# A minibinder for a hemerythrin domain-containing protein

An arginine stands out on this site, a positive charge among acidic and hydrophobic neighbours. It belongs to the target, a hemerythrin domain-containing protein from a Candidatus Woesearchaeota archaeon. All structures and binding outcomes here come from computational prediction, not measurement.

Target sequence: MDLIQQLKQEHIEILRLFEGMDLRLLKETIITHLELENNLLYPALAKCKEKEPKELSLKFSKEMIGISKKTLVFFGKYEKINVLKLRKDVEFNKGLAERIMEIKKRFAIEESILFPAYEKYVRG

Starting binder, 85 residues: SISQSERIILYYLKRLFKRLLRAVDDGDDDDEYYDRLFDHLDRKVKGNKELSKFFKKFRRLYKKKGNRKALAKKYLRFIRRRLAR

Here is the predicted structure of the unmutated complex.
């Protein structure tokens, strides 16, 4: 399975884990996803001679720092709390919906812009 | 050199073994969580026969409840050497 197929598959898995509220596995899956991007995706784009993939690598990696920080802070608040209690917690469910919405939007932009740039300039 | 698909799997395994080292240091004994995490990783490695066998052996040794820190360190060193090639 190539890198882009793997990253797209991970997007689906992460969204499923958000719905299932397995917060510990979700946190680990997100961290591993980010490591895959940081070690394989962004460096490959940054090494291209063309300006566009270099600029995309910088922009997307910088923006992901902010998104991941907010998401990991959210997990730190709730990951050790009983799931049955969390299902009824109004503040948790509002925050979860906000995290899901931001991550869905980011994944859609990655799949429409970032991943096609990798396919065009790195894989050719 | 290693293929990209193998490199992807090695990154998953590296992350797992690093997590396990921290778990020992933190006193994290949530065996149900680690079973779910191991099942998750089994699905990631299944496309590679060698690494599937490698991870199956790790899981067997982990169950014996010996020195889990030493086990995770040994397996992490193998992964790091493989990634450095």
């Amino acid at each position: 399975m190539d890198l882009i197929q793997q990253l797209k598959q991970e997007h689906i898995e992460i969204l499923r884990l958000f719905e299932g509220m397995d917060l510990r596995l979700l946190k680990e899956t997100i961290i591993t996803h980010l490591e895959l991007e940081n070690n394989l995706l962004y460096p490959a784009l940054a090494k291209c001679k063309e300006k566009e993939p270099k600029e995309l690598s910088l922009k997307f990696s910088k923006e992901m720092i902010g998104i991941s920080k907010k998401t990991l802070v959210f997990f730190g608040k709730y990951e050790k709390i009983n799931v049955l209690k969390l299902r009824k917690d109004v503040e948790f469910n509002k925050g979860l919906a906000e995290r899901i919405m931001e991550i869905k939007k980011r994944f859609a932009i990655e799949e429409s812009i970032l991943f096609p740039a990798y396919e065009k300039y790195v894989r050719g | 050199s290693i293929s990209q698909s193998e490199r992807i799997i090695l990154y998953y395994l590296k992350r797992l073994f690093k997590r396990l080292l921290r778990a020992v240091d933190d006193g994290d004994d949530d065996d149900e969580y680690y079973d779910r995490l191991f099942d998750h990783l089994d699905r990631k490695v299944k496309g590679n026969k060698e690494l599937s066998k490698f991870f199956k052996k790790f899981r067997r040794l982990y169950k014996k409840k010996g020195n889990r820190k030493a086990l995770a360190k040994k397996y992490l060193r193998f992964i790091r050497r493989r990634l450095a090639r």

That arginine is target R24, which pairs with D28 and D30 in a binder loop. The binder's first helix lies along target L3, Q6, T32, L36 and L40, and its second covers target L25. Each design is made from, and compared with, the best so far, called the template. All mutations are in the binder.

## R19F and D28K

Binder R19 rests against target E28, and binder D28 forms a salt bridge with target R24. According to the structural model, R19F with D28K greatly decreases binding. No reliable pose emerges, so new contacts cannot be read. A lysine facing R24 plausibly turns attraction into repulsion.

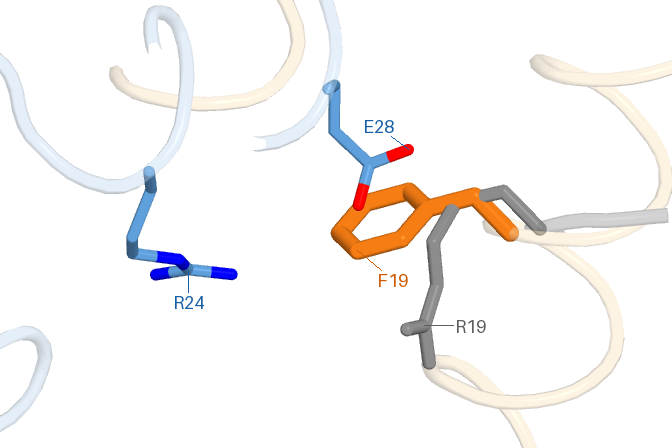
R19F near target R24 and E28, with the old side chain gray, the new one orange and target residues blue. These views use one predicted model apiece and draw its polar contacts as dashes; a bond that most other predictions lack is treated as absent in the text.

## R19M, D30K and Y33L

Binder R19 touches target E28, and binder D30 pairs with target R24. Binder Y33 lies against target R24 and L25 and hydrogen-bonds to the R24 backbone. With these three mutations, the complex is predicted to be far less stable. M19 still touches E28, but K30 puts a like charge beside R24, and L33 loses both the hydrogen bond and L25. Either could be costly.

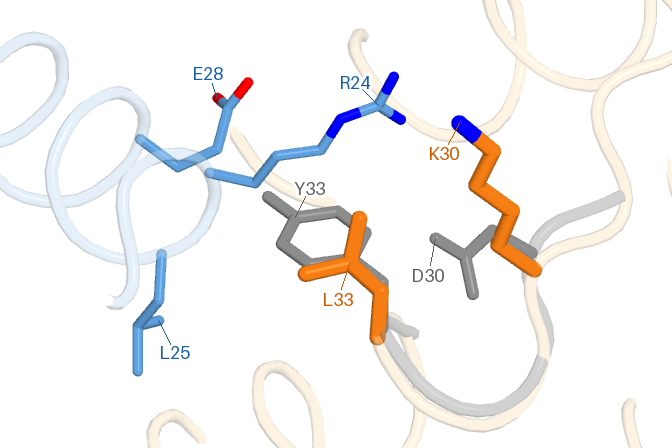
Y33L and D30K with target R24, L25 and E28.

## S5G and D28E

Binder S5 only grazes target M1, while binder D28 pairs with target R24. After S5G and D28E, the binder is expected to bind more loosely. E28 of the binder keeps the salt bridge and G5 still grazes M1, so the contacts offer no explanation. Glycine may destabilize the first helix.

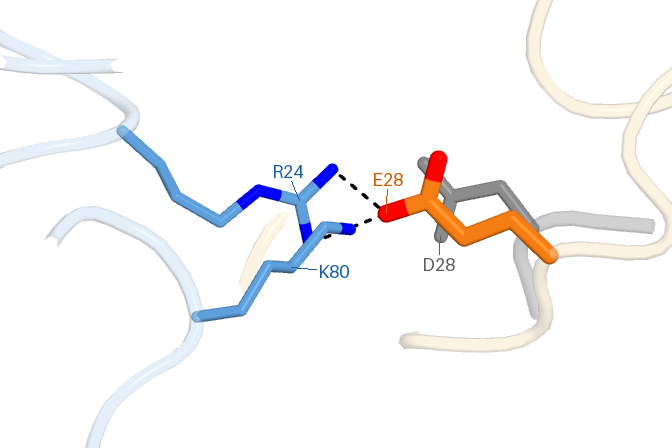
D28E with target R24 and K80.

## Y33H, G47D and F55H

Of these binder residues, only Y33 steadily contacts the target, at R24 and L25. The model predicts that the three mutations sharply decrease binding, and it finds no dependable pose. The smaller, more polar histidine may cover that patch poorly, though the other mutations could disturb the fold.

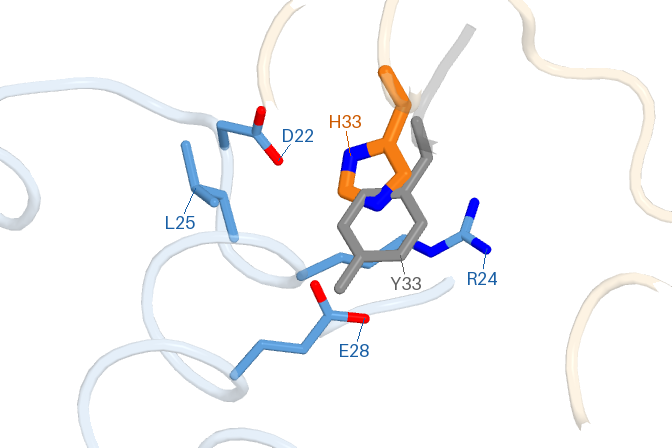
Y33H with target D22, R24, L25 and E28.

## R15F, D28W and D30W

Binder R15 lies across target I31 and T32 and forms salt bridges with target E28 and E35. Both binder aspartates pair with target R24. Assuming the binder acquires these three aromatics, the predicted complex is much less stable. F15 touches T32 and E35, W28 leans on target R24 and K80, and W30 finds no lasting partner. Bulk apparently cannot replace the lost charge pairs.

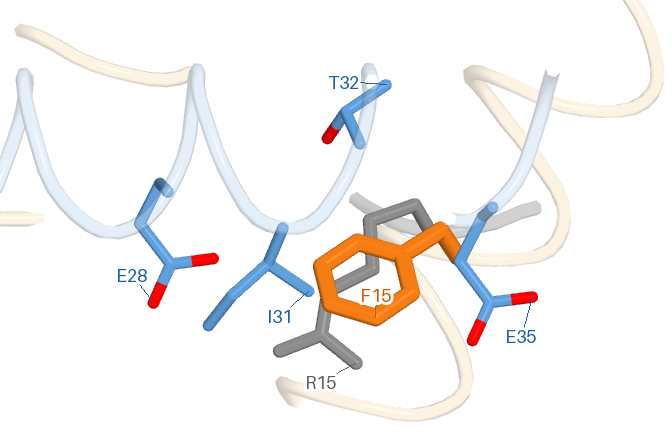
R15F with target E28, I31, T32 and E35.

## Y12K and Y33L

Binder Y12 hydrogen-bonds to target Q6 and E10 and rests on Q6 and T32. Binder Y33 covers target R24 and L25. After Y12K and Y33L, predicted binding is far looser. K12 gains a salt bridge with E10 and keeps T32 but loses Q6, while L33 retains only its packing on R24. The new charge pair seems poor compensation for two tyrosines.

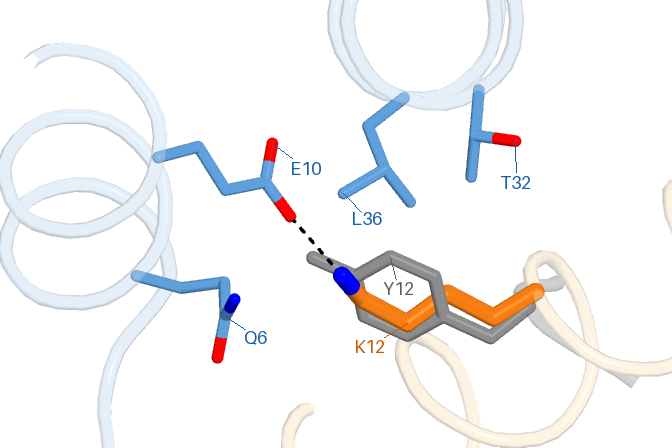
Y12K with target Q6, E10, T32 and L36.

## R15V and R36K

Binder R15 bridges target E28 and E35, and binder R36 pairs with target D22. According to the model, R15V with R36K decreases binding. K36 keeps its salt bridge, whereas V15 only packs against target I31, T32 and E35. Binder K14 and R19 pick up the two glutamates, but perhaps less effectively than one well-placed arginine.

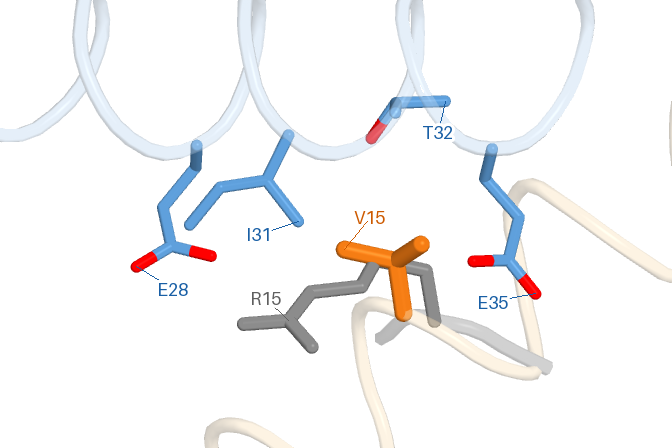
R15V with target E28, I31, T32 and E35.

## Q4N and R15Q

Binder Q4 hydrogen-bonds to target Y118 and the backbone of target L3, and binder R15 pairs with target E28 and E35. With Q4N and R15Q, the complex is computed to be less stable. The shorter N4 hardly reaches Y118. Q15 keeps the packing on target I31 and T32 and hydrogen-bonds to E28, but makes no salt bridge, again suggesting that charge matters here.

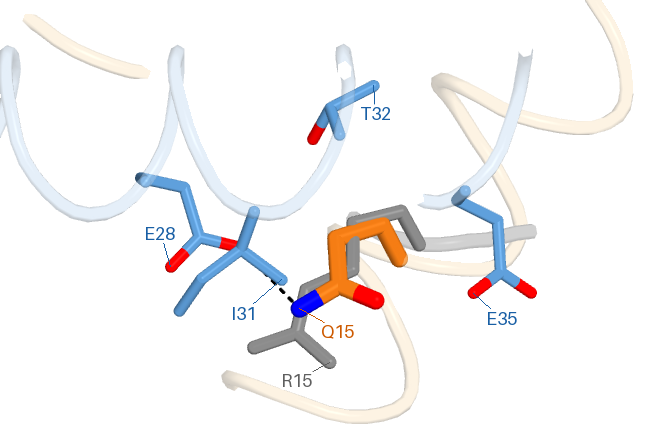
R15Q with target E28, I31, T32 and E35.

## Q4W, Y11N and Y33I

Binder Q4 bonds to target L3 and Y118, binder Y11 covers target L36, N39 and L40, and binder Y33 covers target R24 and L25. After these mutations, the binder is expected to bind far more loosely. No trustworthy pose remains. Removing an aromatic ring from each of two helices probably costs too much packing, and W4 may add crowding.

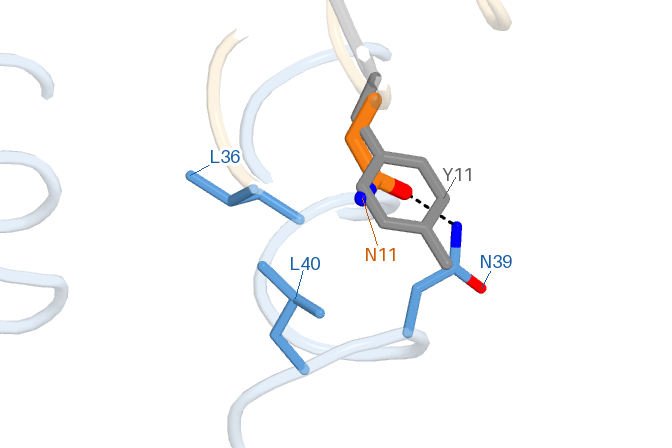
Y11N with target L36, N39 and L40.

## Y33W and K44L

Binder Y33 sits on target R24 and L25, and binder K44 pairs with target E13. In the model, Y33W with K44L greatly decreases binding, leaving the binder without a reliable pose. Tryptophan may fit the tyrosine's space badly, and leucine cannot form a salt bridge.

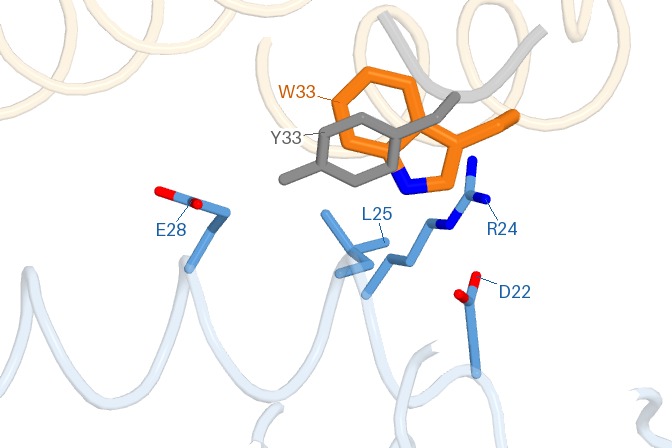
Y33W with target D22, R24, L25 and E28.

## R19E and F55H

Binder R19 touches target E28, while binder F55, in the third helix, has no lasting target contact. Assuming the binder acquires R19E and F55H, the complex is predicted to be more stable. This design becomes the template.

E19 forms a salt bridge with target R24, and binder Y34 gains a hydrogen bond to the same arginine. These gains may outweigh two like-charge approaches, binder E19 to target E28 and binder R22 to target R24. H55 stays off the interface, so R19E is the likelier cause, although it is not tested alone.

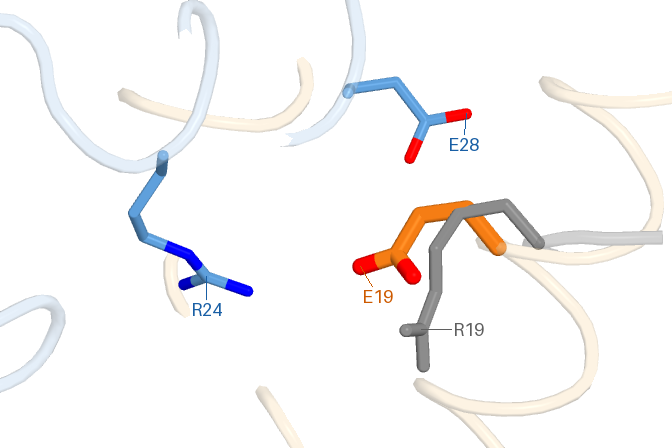
R19E with target R24 and E28.

## I2P, R7K and L41T

Binder R7 rests on target L40, and binder I2 and L41 make no steady target contact. After I2P, R7K and L41T, the binder is predicted to bind tighter, and all three are carried into the template. K7 still rests on L40, and P2 and T41 remain off the interface. Binder Q4 now packs against target L3, and binder E19 against target E28. The helices may settle differently, but the contacts single out no mutation.

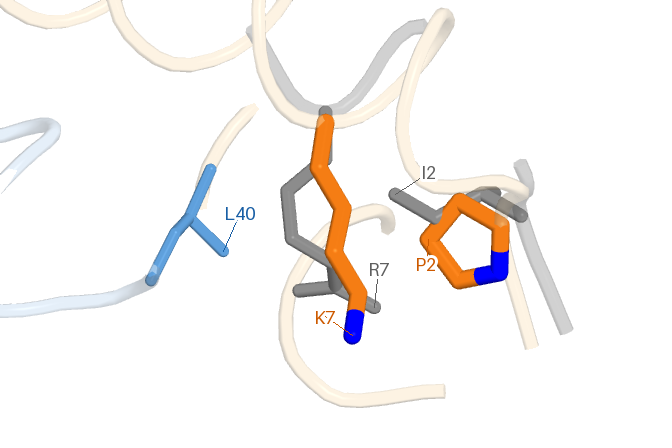
R7K and I2P, with target L40.

## Q4W, K7R and Y33L

Binder Q4 bonds to target L3 and Y118, binder K7 touches target L40, and binder Y33 covers target R24 and L25. According to the model, these mutations greatly decrease binding. W4 packs on L3 and L40 without hydrogen bonds, and R7 keeps L40. L33 again loses L25 and the backbone bond, a recurring pattern that makes it a leading suspect.

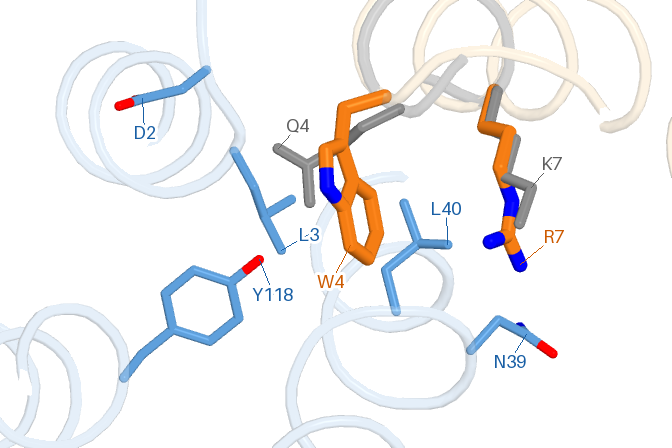
Q4W and K7R with target D2, L3, N39, L40 and Y118.

## I8T and Y11F

Binder I8 packs against target L3 and Q6, and binder Y11 against target L36, N39 and L40. With I8T and Y11F, the modelled complex is less stable. F11 keeps the tyrosine's partners, while T8 touches Q6 and L36 but loses L3. A smaller, polar side chain probably suits this leucine-lined spot less well.

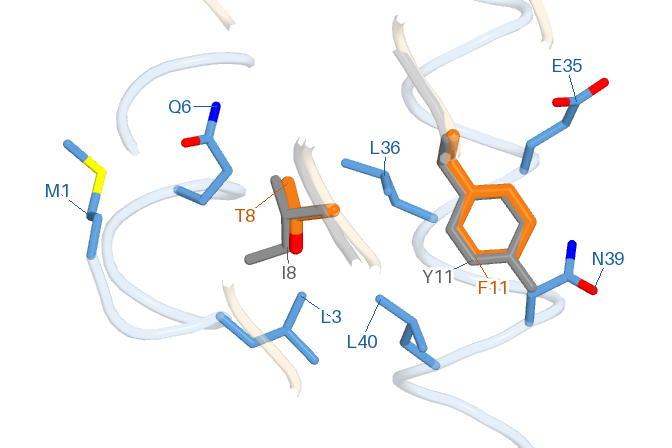
Y11F and I8T with target residues including L3, Q6, L36, N39 and L40.

## Q4I and Y11F

Binder Q4 bonds to target L3 and Y118, and binder Y11 covers target L36, N39 and L40. After Q4I and Y11F, predicted binding is about as before, and the template stays. F11 again keeps its partners, and I4 packs on L3 without hydrogen bonds. The Y11 hydroxyl and the Q4 hydrogen bonds thus look dispensable, which points to I8T as the previous design's problem.

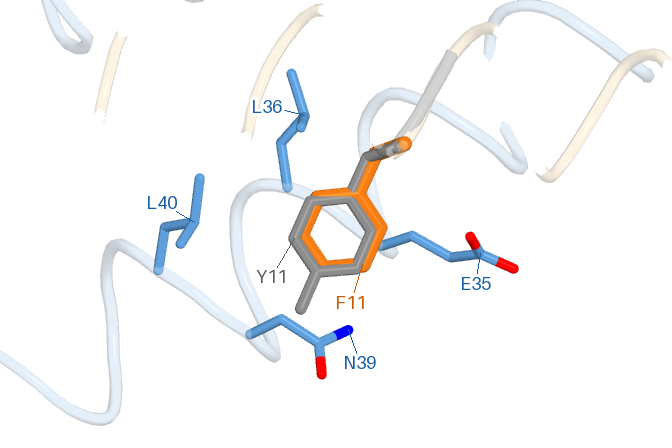
Y11F with target E35, L36, N39 and L40.

## Q4L and L37M

Binder Q4 contacts target L3 and Y118, while binder L37 just brushes target L25 and E28. The model predicts that Q4L with L37M decreases binding. L4 leaves L3 for target L40. M37 presses on L25 and E28, and binder Y33 loses its bond to the backbone of target R24. Methionine may displace the tyrosine, or the lost L3 contact may matter.

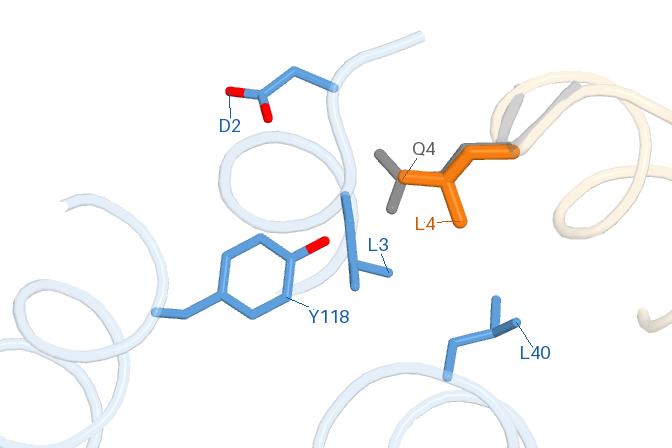
Q4L with target D2, L3, L40 and Y118.

## The final design

The best design carries I2P, R7K, R19E, L41T and F55H. It has a confidently modelled interface and is predicted to bind far better than the starting binder.

Final sequence: SPSQSEKIILYYLKRLFKELLRAVDDGDDDDEYYDRLFDHTDRKVKGNKELSKFHKKFRRLYKKKGNRKALAKKYLRFIRRRLAR

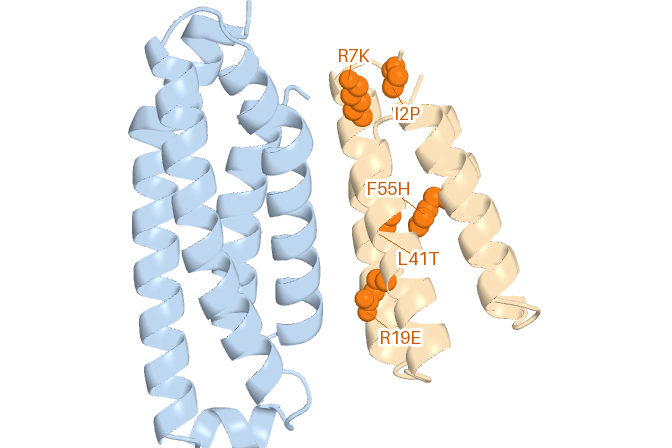
The final complex, with the target pale blue, the binder pale orange and side chains that differ from the start as orange spheres.

## What this target wants

The predictions favor surrounding target R24 with acidic side chains at binder positions 19, 28 and 30, and with tyrosines at 33 and 34. Every design replacing Y33 is predicted to bind far worse, though each also carries other mutations.

Along the first helix, they favor arginine at 15 for target E28 and E35, tyrosine at 12 for target Q6 and E10, and tyrosine or phenylalanine at 11 over target L36 and L40. Hydrophobic isoleucine suits position 8, and glutamine or isoleucine at 4 reaches target L3. Binder R36 and K44 supply positive partners for target D22 and E13, although those pairs are not tested in isolation.

The predictions argue against lysines in the loop facing target R24, neutral residues at binder position 15, and trading salt bridges for aromatic bulk.